User: A tryptophan lies at one end of the helical binding site on this target, an ESAT-6-like protein.

The target sequence is: MAVYKKGMNAEAVSASGDKLVAYKGEIDGIVEAVTSAVNTIKSNWGGHDADRFHSDWSSQRQVVSHAGDKLDAMGKKCKTNAEAQRQASAGASA

The starting minibinder is: QSISELVVIFLKALGNTLTAAATFVRTTKMDLAGVALMSKLLSELKKIMKENLKIGSSKDAKKVYRKDQKIVKKVEKAIAKKKKEAEAAAQ

This is the structural model for those sequences.
């Protein structure tokens, strides 16, 4: 039974991985921009409302970053799997 | 564990952030610099909402996205009110 697929599948899997890694990069950029804005708010409004907003953002940032980390890991696994397929195909087919 | 499930989790977190932003804007006295900062923050959140839907557009993700859009409108209204108040105070 031939369970491994030829190079076209490796290319598709790698492309899916690239998309997920790029998406995680976009998430990181937005997290940085929002965090910078929230820190500036705290610096300029050193009261209870600003501290509370800063704390609320810190909580949601963890959820956002966690989801982004999972997408990044999935993307890297896709790329690792594509690499293994290419190596297996080169060894078997070449 | 699927991409669609992660997108839903992300969109819910963005919704919570938007709700907190609406509360902050409504309860905080701010000048035009504060208004501009909140507008920039909202713009960044809207960008990632759209990117999320491009990555995983399941029925659940679309439902949460529409819910987030309603909250965005609430934040926009709150910012607009604070902008008018800040402009009047500057005169």
């Amino acid at each position: 039974m031939a369970v491994y697929k030829k190079g076209m599948n490796a290319e598709a899997v790698s492309a899916s991985g690239d998309k997920l890694v790029a998406y995680k990069g976009e998430i990181d950029g937005i997290v940085e921009a929002v965090t910078s804005a929230v820190n500036t708010i705290k610096s300029n409004w050193g009261g209870h409302d600003a501290d509370r907003f800063h704390s609320d953002w810190s909580s949601q940032r963890q959820v956002v970053s966690h989801a982004g980390d999972k997408l990044d890991a999935m993307g890297k696994k896709c790329k690792t799997n594509a690499e293994a397929q290419r190596q297996a195909s080169a060894g078997a087919s070449a | 564990q699927s991409i669609s499930e992660l997108v839903v989790i992300f969109l819910k977190a963005l919704g919570n952030t938007l709700t907190a932003a609406a509360t902050f804007v409504r309860t905080t006295k701010m000048d035009l610099a504060g208004v501009a900062l909140m507008s920039k923050l909202l713009s960044e959140l809207k960008k990632i909402m759209k990117e999320n839907l491009k990555i995983g557009s399941s029925k659940d993700a679309k439902k949460v996205y529409r819910k987030d859009q309603k909250i965005v409108k609430k934040v926009e209204k709150a910012i607009a009110k604070k902008k008018k108040e800040a402009e009047a105070a500057a005169q």

How do they meet?

Advisor: That tryptophan, target W45, meets the loop between the binder's first and second helices, which lie along a largely nonpolar surface. All structures and binding effects here are computed rather than measured, and may be mistaken. Each variant is compared with the incumbent, the best design so far.

User: What does K54Q do? Binder K54, in the second helix, has no steady target contact.

Advisor: Predicted binding is essentially unchanged, so the start remains the incumbent. Glutamine finds no steady partner either, which probably explains the tie despite some contact shifts elsewhere.

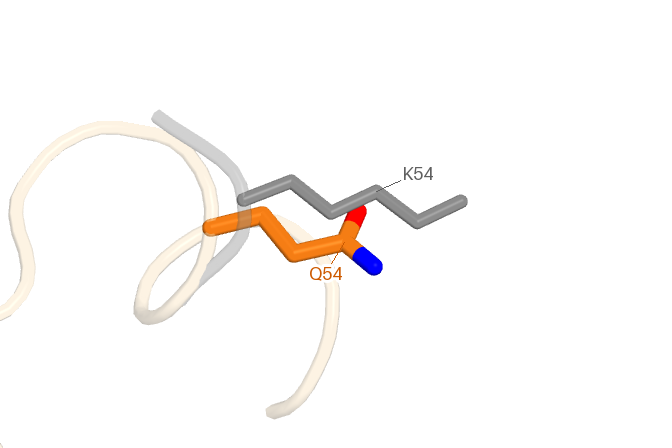
K54Q is shown with the old side chain gray and the new one orange; target residues, blue in close-ups, are too distant to appear here. Dashes in these pictures mark polar contacts in a single prediction; the description keeps to bonds found in a majority of the models.

User: And L6M? Binder L6, in the first helix, rests against target K70 and L71.

Advisor: This edit reduces predicted binding. The variant has no reliable placement on the target, so its contacts are unknown. Branched leucine may fit here better than flexible methionine.

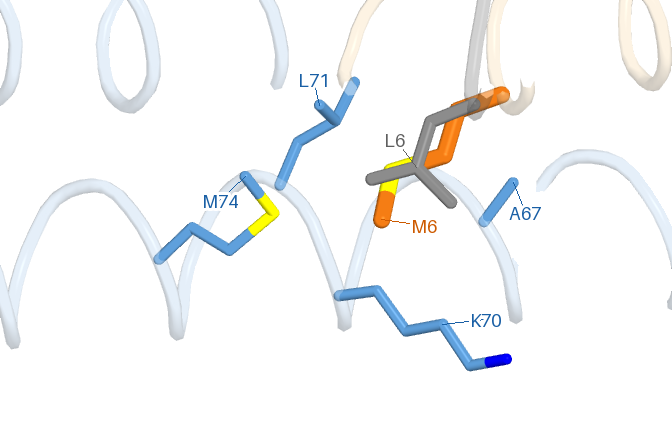
L6M is shown with target A67, K70, L71 and M74.

User: Binder M30, in the loop, lies against target W45. What about M30D?

Advisor: Predicted binding is greatly reduced, and the bound arrangement is uncertain. A short, charged aspartate is probably a poor substitute for methionine as a cover for the tryptophan ring.

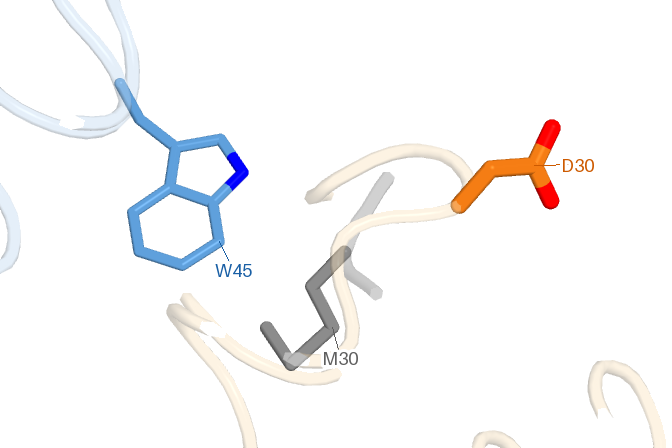
M30D is overlaid on the incumbent's pose beside target W45.

User: How does T17K fare? Binder T17, in the first helix, touches target W57.

Advisor: It sharply reduces predicted binding. No dependable complex emerges, but lysine plausibly brings too much length and charge to a close aromatic contact.

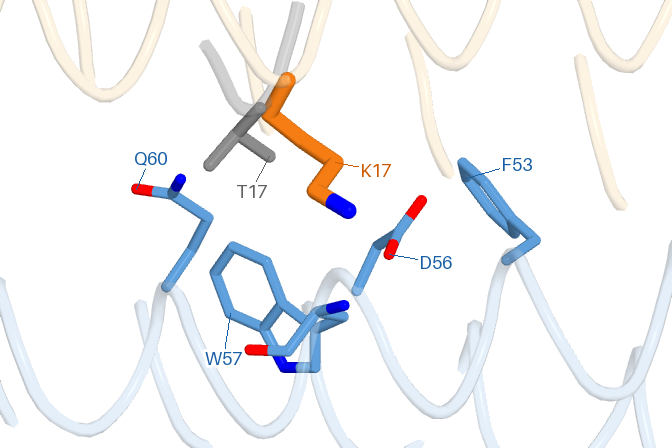
T17K appears among target F53, D56, W57 and Q60.

User: Binder L45, in the second helix, only grazes target V34. What follows from L45A?

Advisor: Predicted binding stays about the same, and the edit is not kept. Alanine makes no steady contact, and the hydrogen bonds from binder N16 to target Q60 and from the binder K29 backbone to target W45 drop out. Added packing elsewhere, including binder F24 against target W45, may compensate.

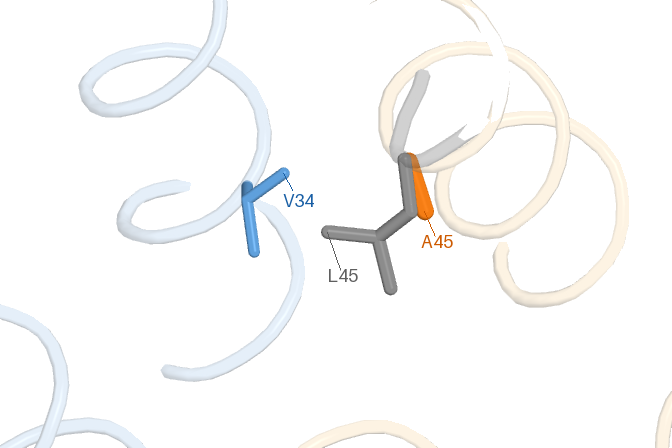
L45A is shown beside target V34.

User: What about D31I? Binder D31, in the loop, just brushes target W45.

Advisor: Predicted binding is reduced, with no trustworthy pose to inspect. So light a contact does not explain the loss; aspartate may support the loop's shape or suit its exposure to water.

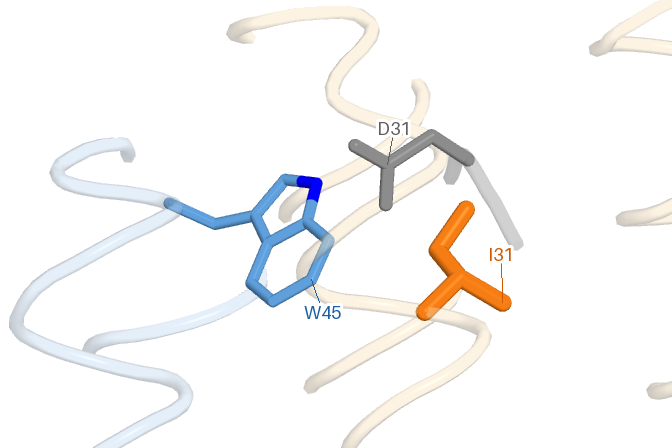
D31I is superimposed on the incumbent's pose near target W45.

User: And D31L, replacing that same aspartate at the edge of target W45?

Advisor: Here predicted binding is greatly reduced, and the placement is again unresolved. Both nonpolar replacements lose ground, suggesting that being near a tryptophan is not enough to make a position suit a hydrophobic side chain.

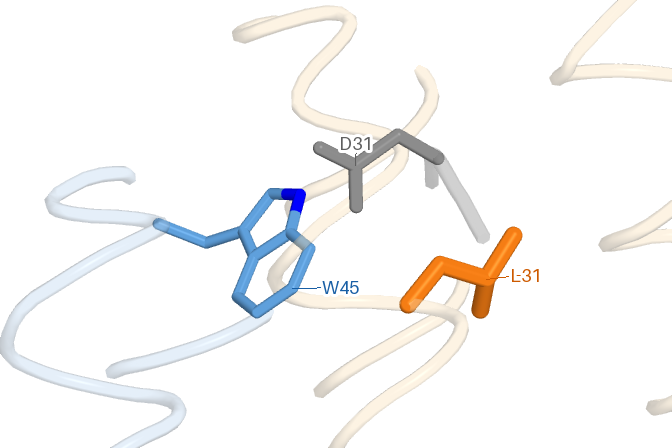
D31L is laid onto the incumbent's pose near target W45.

User: Binder A21, in the first helix, contacts target F53. What does A21M do?

Advisor: It leaves predicted binding roughly unchanged, so alanine stays. Methionine still meets target F53, but binder A20 and M38 lose their contact with that ring. The larger side chain seems to redistribute packing without adding to it.

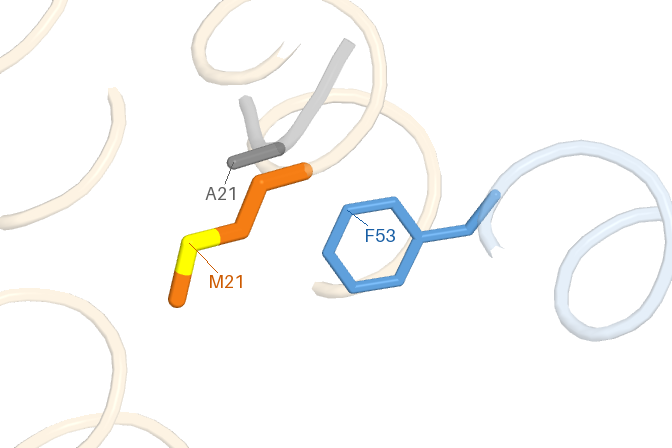
A21M appears next to target F53.

User: What happens with L6R, at the binder leucine touching target K70 and L71?

Advisor: Predicted binding is reduced. The new contacts cannot be read reliably, but arginine would bring positive charge near target K70 and might sacrifice leucine's nonpolar fit.

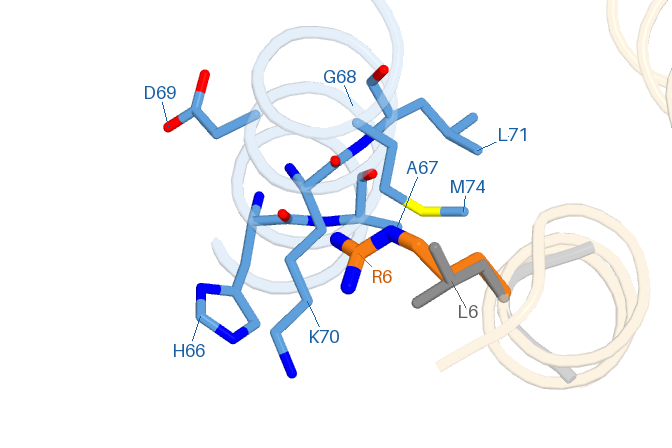
L6R is overlaid on the incumbent's pose, with target residues including A67, K70, L71 and M74.

User: Binder A13, in the first helix, sits against target V63. How about A13W?

Advisor: The result is reduced predicted binding, without a well-defined complex. Where helices approach closely enough for alanine to touch, tryptophan may simply lack room.

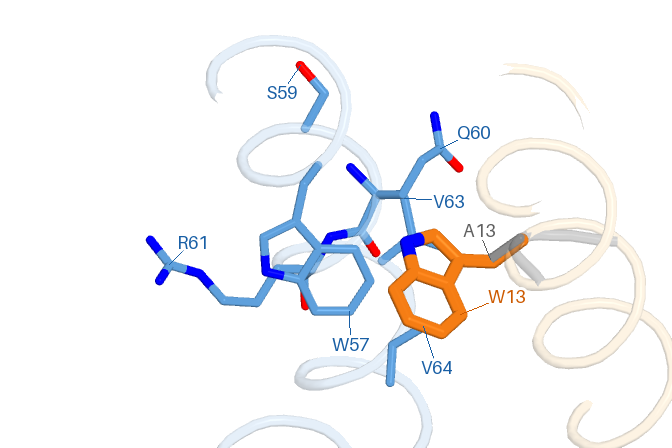
A13W is placed on the incumbent's pose, with target residues including W57, Q60, V63 and V64.

User: And L6K, again replacing the leucine against target K70 and L71?

Advisor: Lysine reduces predicted binding too, and leaves the pose uncertain. Charge cannot be the whole explanation, since neutral methionine also loses. All three replacements are longer and more flexible, so leucine's compact shape is the likelier requirement.

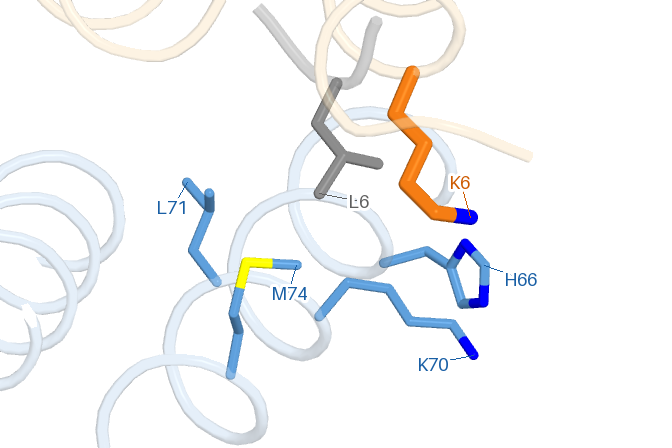
L6K is shown with target H66, K70, L71 and M74.

User: Binder E51, in the second helix, touches target Y23 and lies near the similarly charged target E26. What does E51L do?

Advisor: Predicted binding is greatly improved, and this variant becomes the incumbent. Leucine packs against target Y23, E26 and I27, probably relieving repulsion while covering nonpolar surface. Elsewhere, binder L6, A13 and I55 gain contacts with target A67, Q60 and L71, respectively.

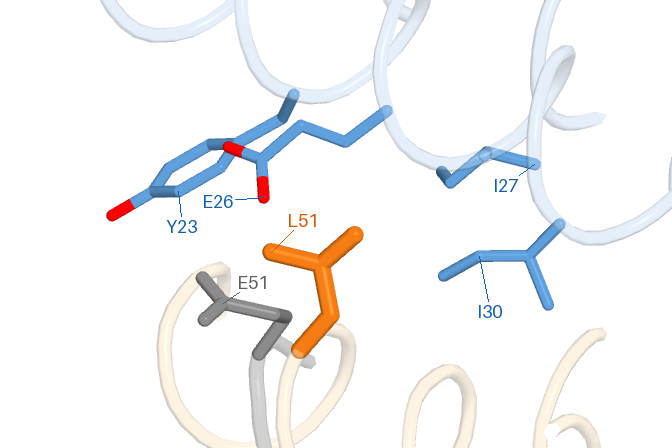
E51L appears among target Y23, E26, I27 and I30.

User: In this incumbent, binder L41 in the second helix meets target A37 and F53. What about L41K?

Advisor: There is a large reduction in predicted binding, and no convincing docked arrangement. Lysine would probably bury a charge against nonpolar side chains that cannot replace the water it gives up.

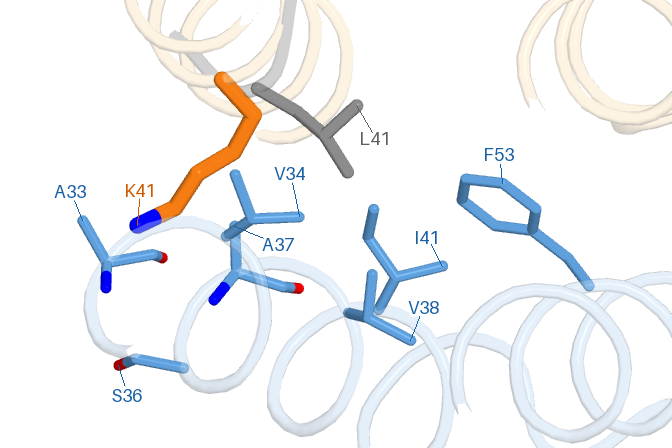
L41K is overlaid on the incumbent's pose, with target residues including V34, A37, I41 and F53.

User: Binder L37, a turn earlier, lies against target T40 and I41. How does L37E fare?

Advisor: Predicted binding is reduced. Glutamate touches target A37, T40, I41 and W45. Target W45 also gains a hydrogen bond from binder D31 and packing from binder A33, but loses binder M30. Partly burying a carboxylate may cost more than the added contacts return.

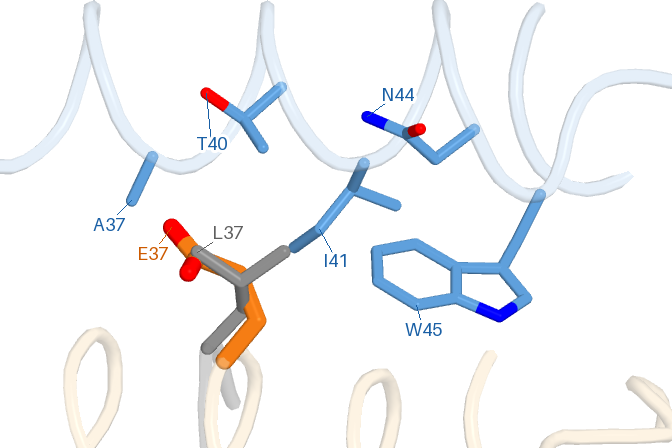
L37E is shown with target A37, T40, I41, N44 and W45.

User: What about L51R? Binder L51 currently contacts target Y23, E26 and I27.

Advisor: That edit greatly reduces predicted binding. Arginine forms a salt bridge with target E26 but gives up the packing against target Y23 and I27. Since leucine beats residues of either charge, nonpolar coverage appears to matter more here than charge pairing.

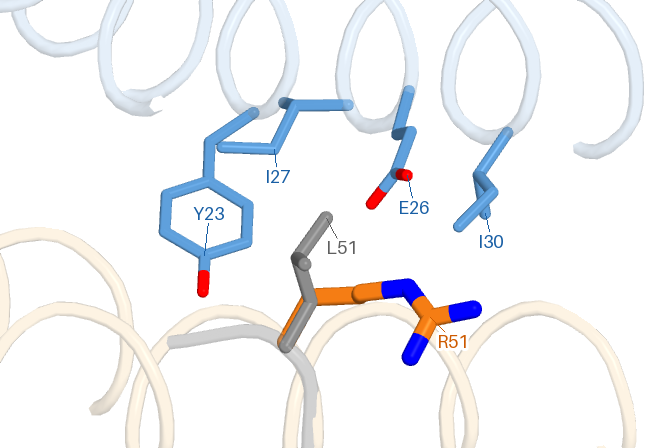
L51R appears among target Y23, E26, I27 and I30.

User: Binder K54 now lightly touches target Y23. What does K54L do?

Advisor: Predicted binding is reduced. Leucine likewise only skims target Y23, so the contacts offer no explanation. Given the earlier tie with glutamine, this largely exposed position may prefer a polar residue.

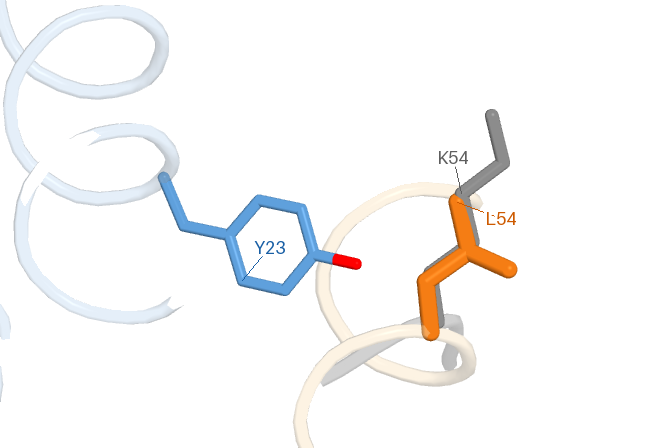
K54L is shown beside target Y23.

User: Binder T23, in the first helix, has no consistent target partner. And T23R?

Advisor: Predicted binding is improved, making this the incumbent, with E51L retained. Arginine lies against target R52, bringing like charges together. The added packing may outweigh the repulsion, though the contacts do not clearly account for the gain.

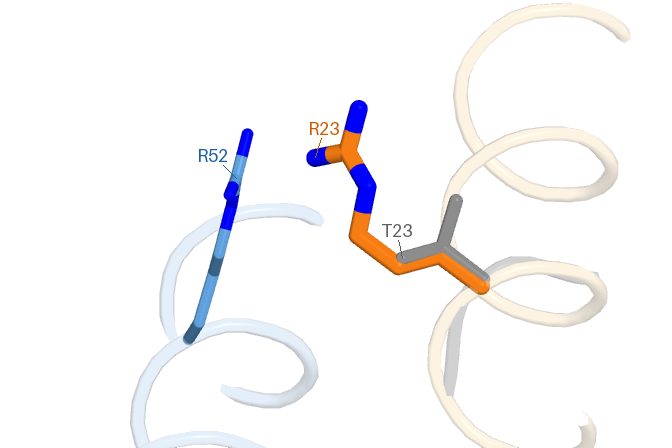
T23R appears next to target R52.

User: Binder A20, in the first helix, rests on target F53 and D56. What follows from A20S?

Advisor: Predicted binding is effectively unchanged, and the edit is not carried forward. Serine keeps those contacts and hydrogen-bonds to target D56, which also forms a salt bridge with binder R23. These polar interactions may only repay the cost of displacing water.

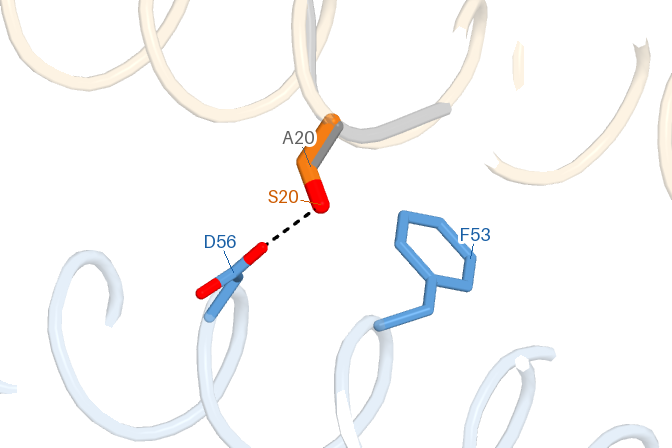
A20S is shown with target F53 and D56.

User: Binder F10, in the first helix, contacts target I27, V64, A67 and G68. What does F10M do?

Advisor: It improves predicted binding, and the variant becomes the incumbent. Methionine keeps target I27, V64 and A67 but no longer touches G68. A flexible nonpolar chain may settle into this patch more easily than a rigid ring.

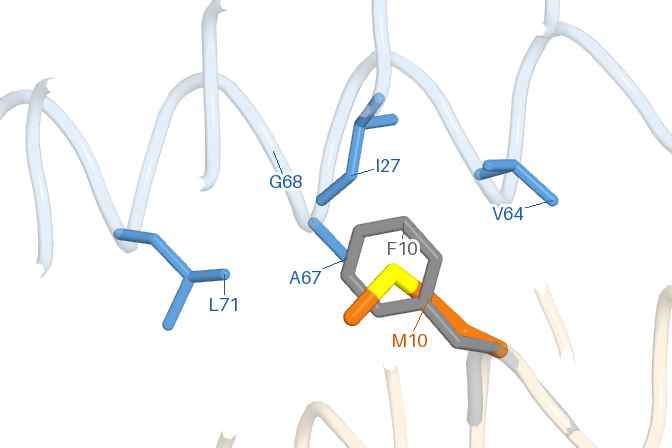
F10M appears among target I27, V64, A67, G68 and L71.

User: Which design comes out best overall?

Advisor: The one carrying E51L, T23R and F10M. Its predicted binding is greatly improved over the start, and its interface is modelled with confidence.

Its sequence is: QSISELVVIMLKALGNTLTAAARFVRTTKMDLAGVALMSKLLSELKKIMKLNLKIGSSKDAKKVYRKDQKIVKKVEKAIAKKKKEAEAAAQ

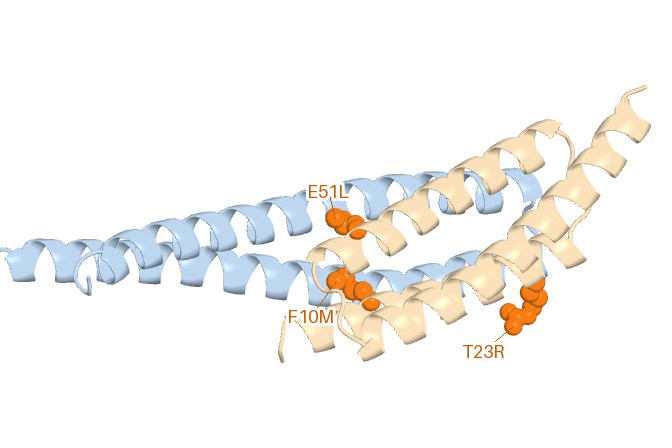
The whole final complex shows the target in pale blue and the binder in pale orange, with side chains that differ from the start as orange spheres.

User: What does this target want from a binder?

Advisor: The predictions favor well-fitted nonpolar side chains along both binder helices. In the first, that means leucine at 6 against target K70 and L71, and methionine at 10 against target I27, V64 and A67. In the second, it means leucines at 37 against target T40 and I41, at 41 against target F53, and at 51 against target Y23 and I27. The binder's loop does best with M30 covering target W45 and aspartate kept at 31.

They also favor small residues at binder positions 13 and 17, arginine at 23 and a polar residue at 54. Binder F24 sits against target I41, D49, A50 and F53, though no variant tests its contribution.

The predictions argue against the charged replacements tried at binder positions 6, 17, 30, 37 and 41, either charge at 51, a bulky ring at 13, and hydrophobic residues at 31 or 54. On this surface, a new salt bridge or hydrogen bond is not expected to make up for lost nonpolar fit.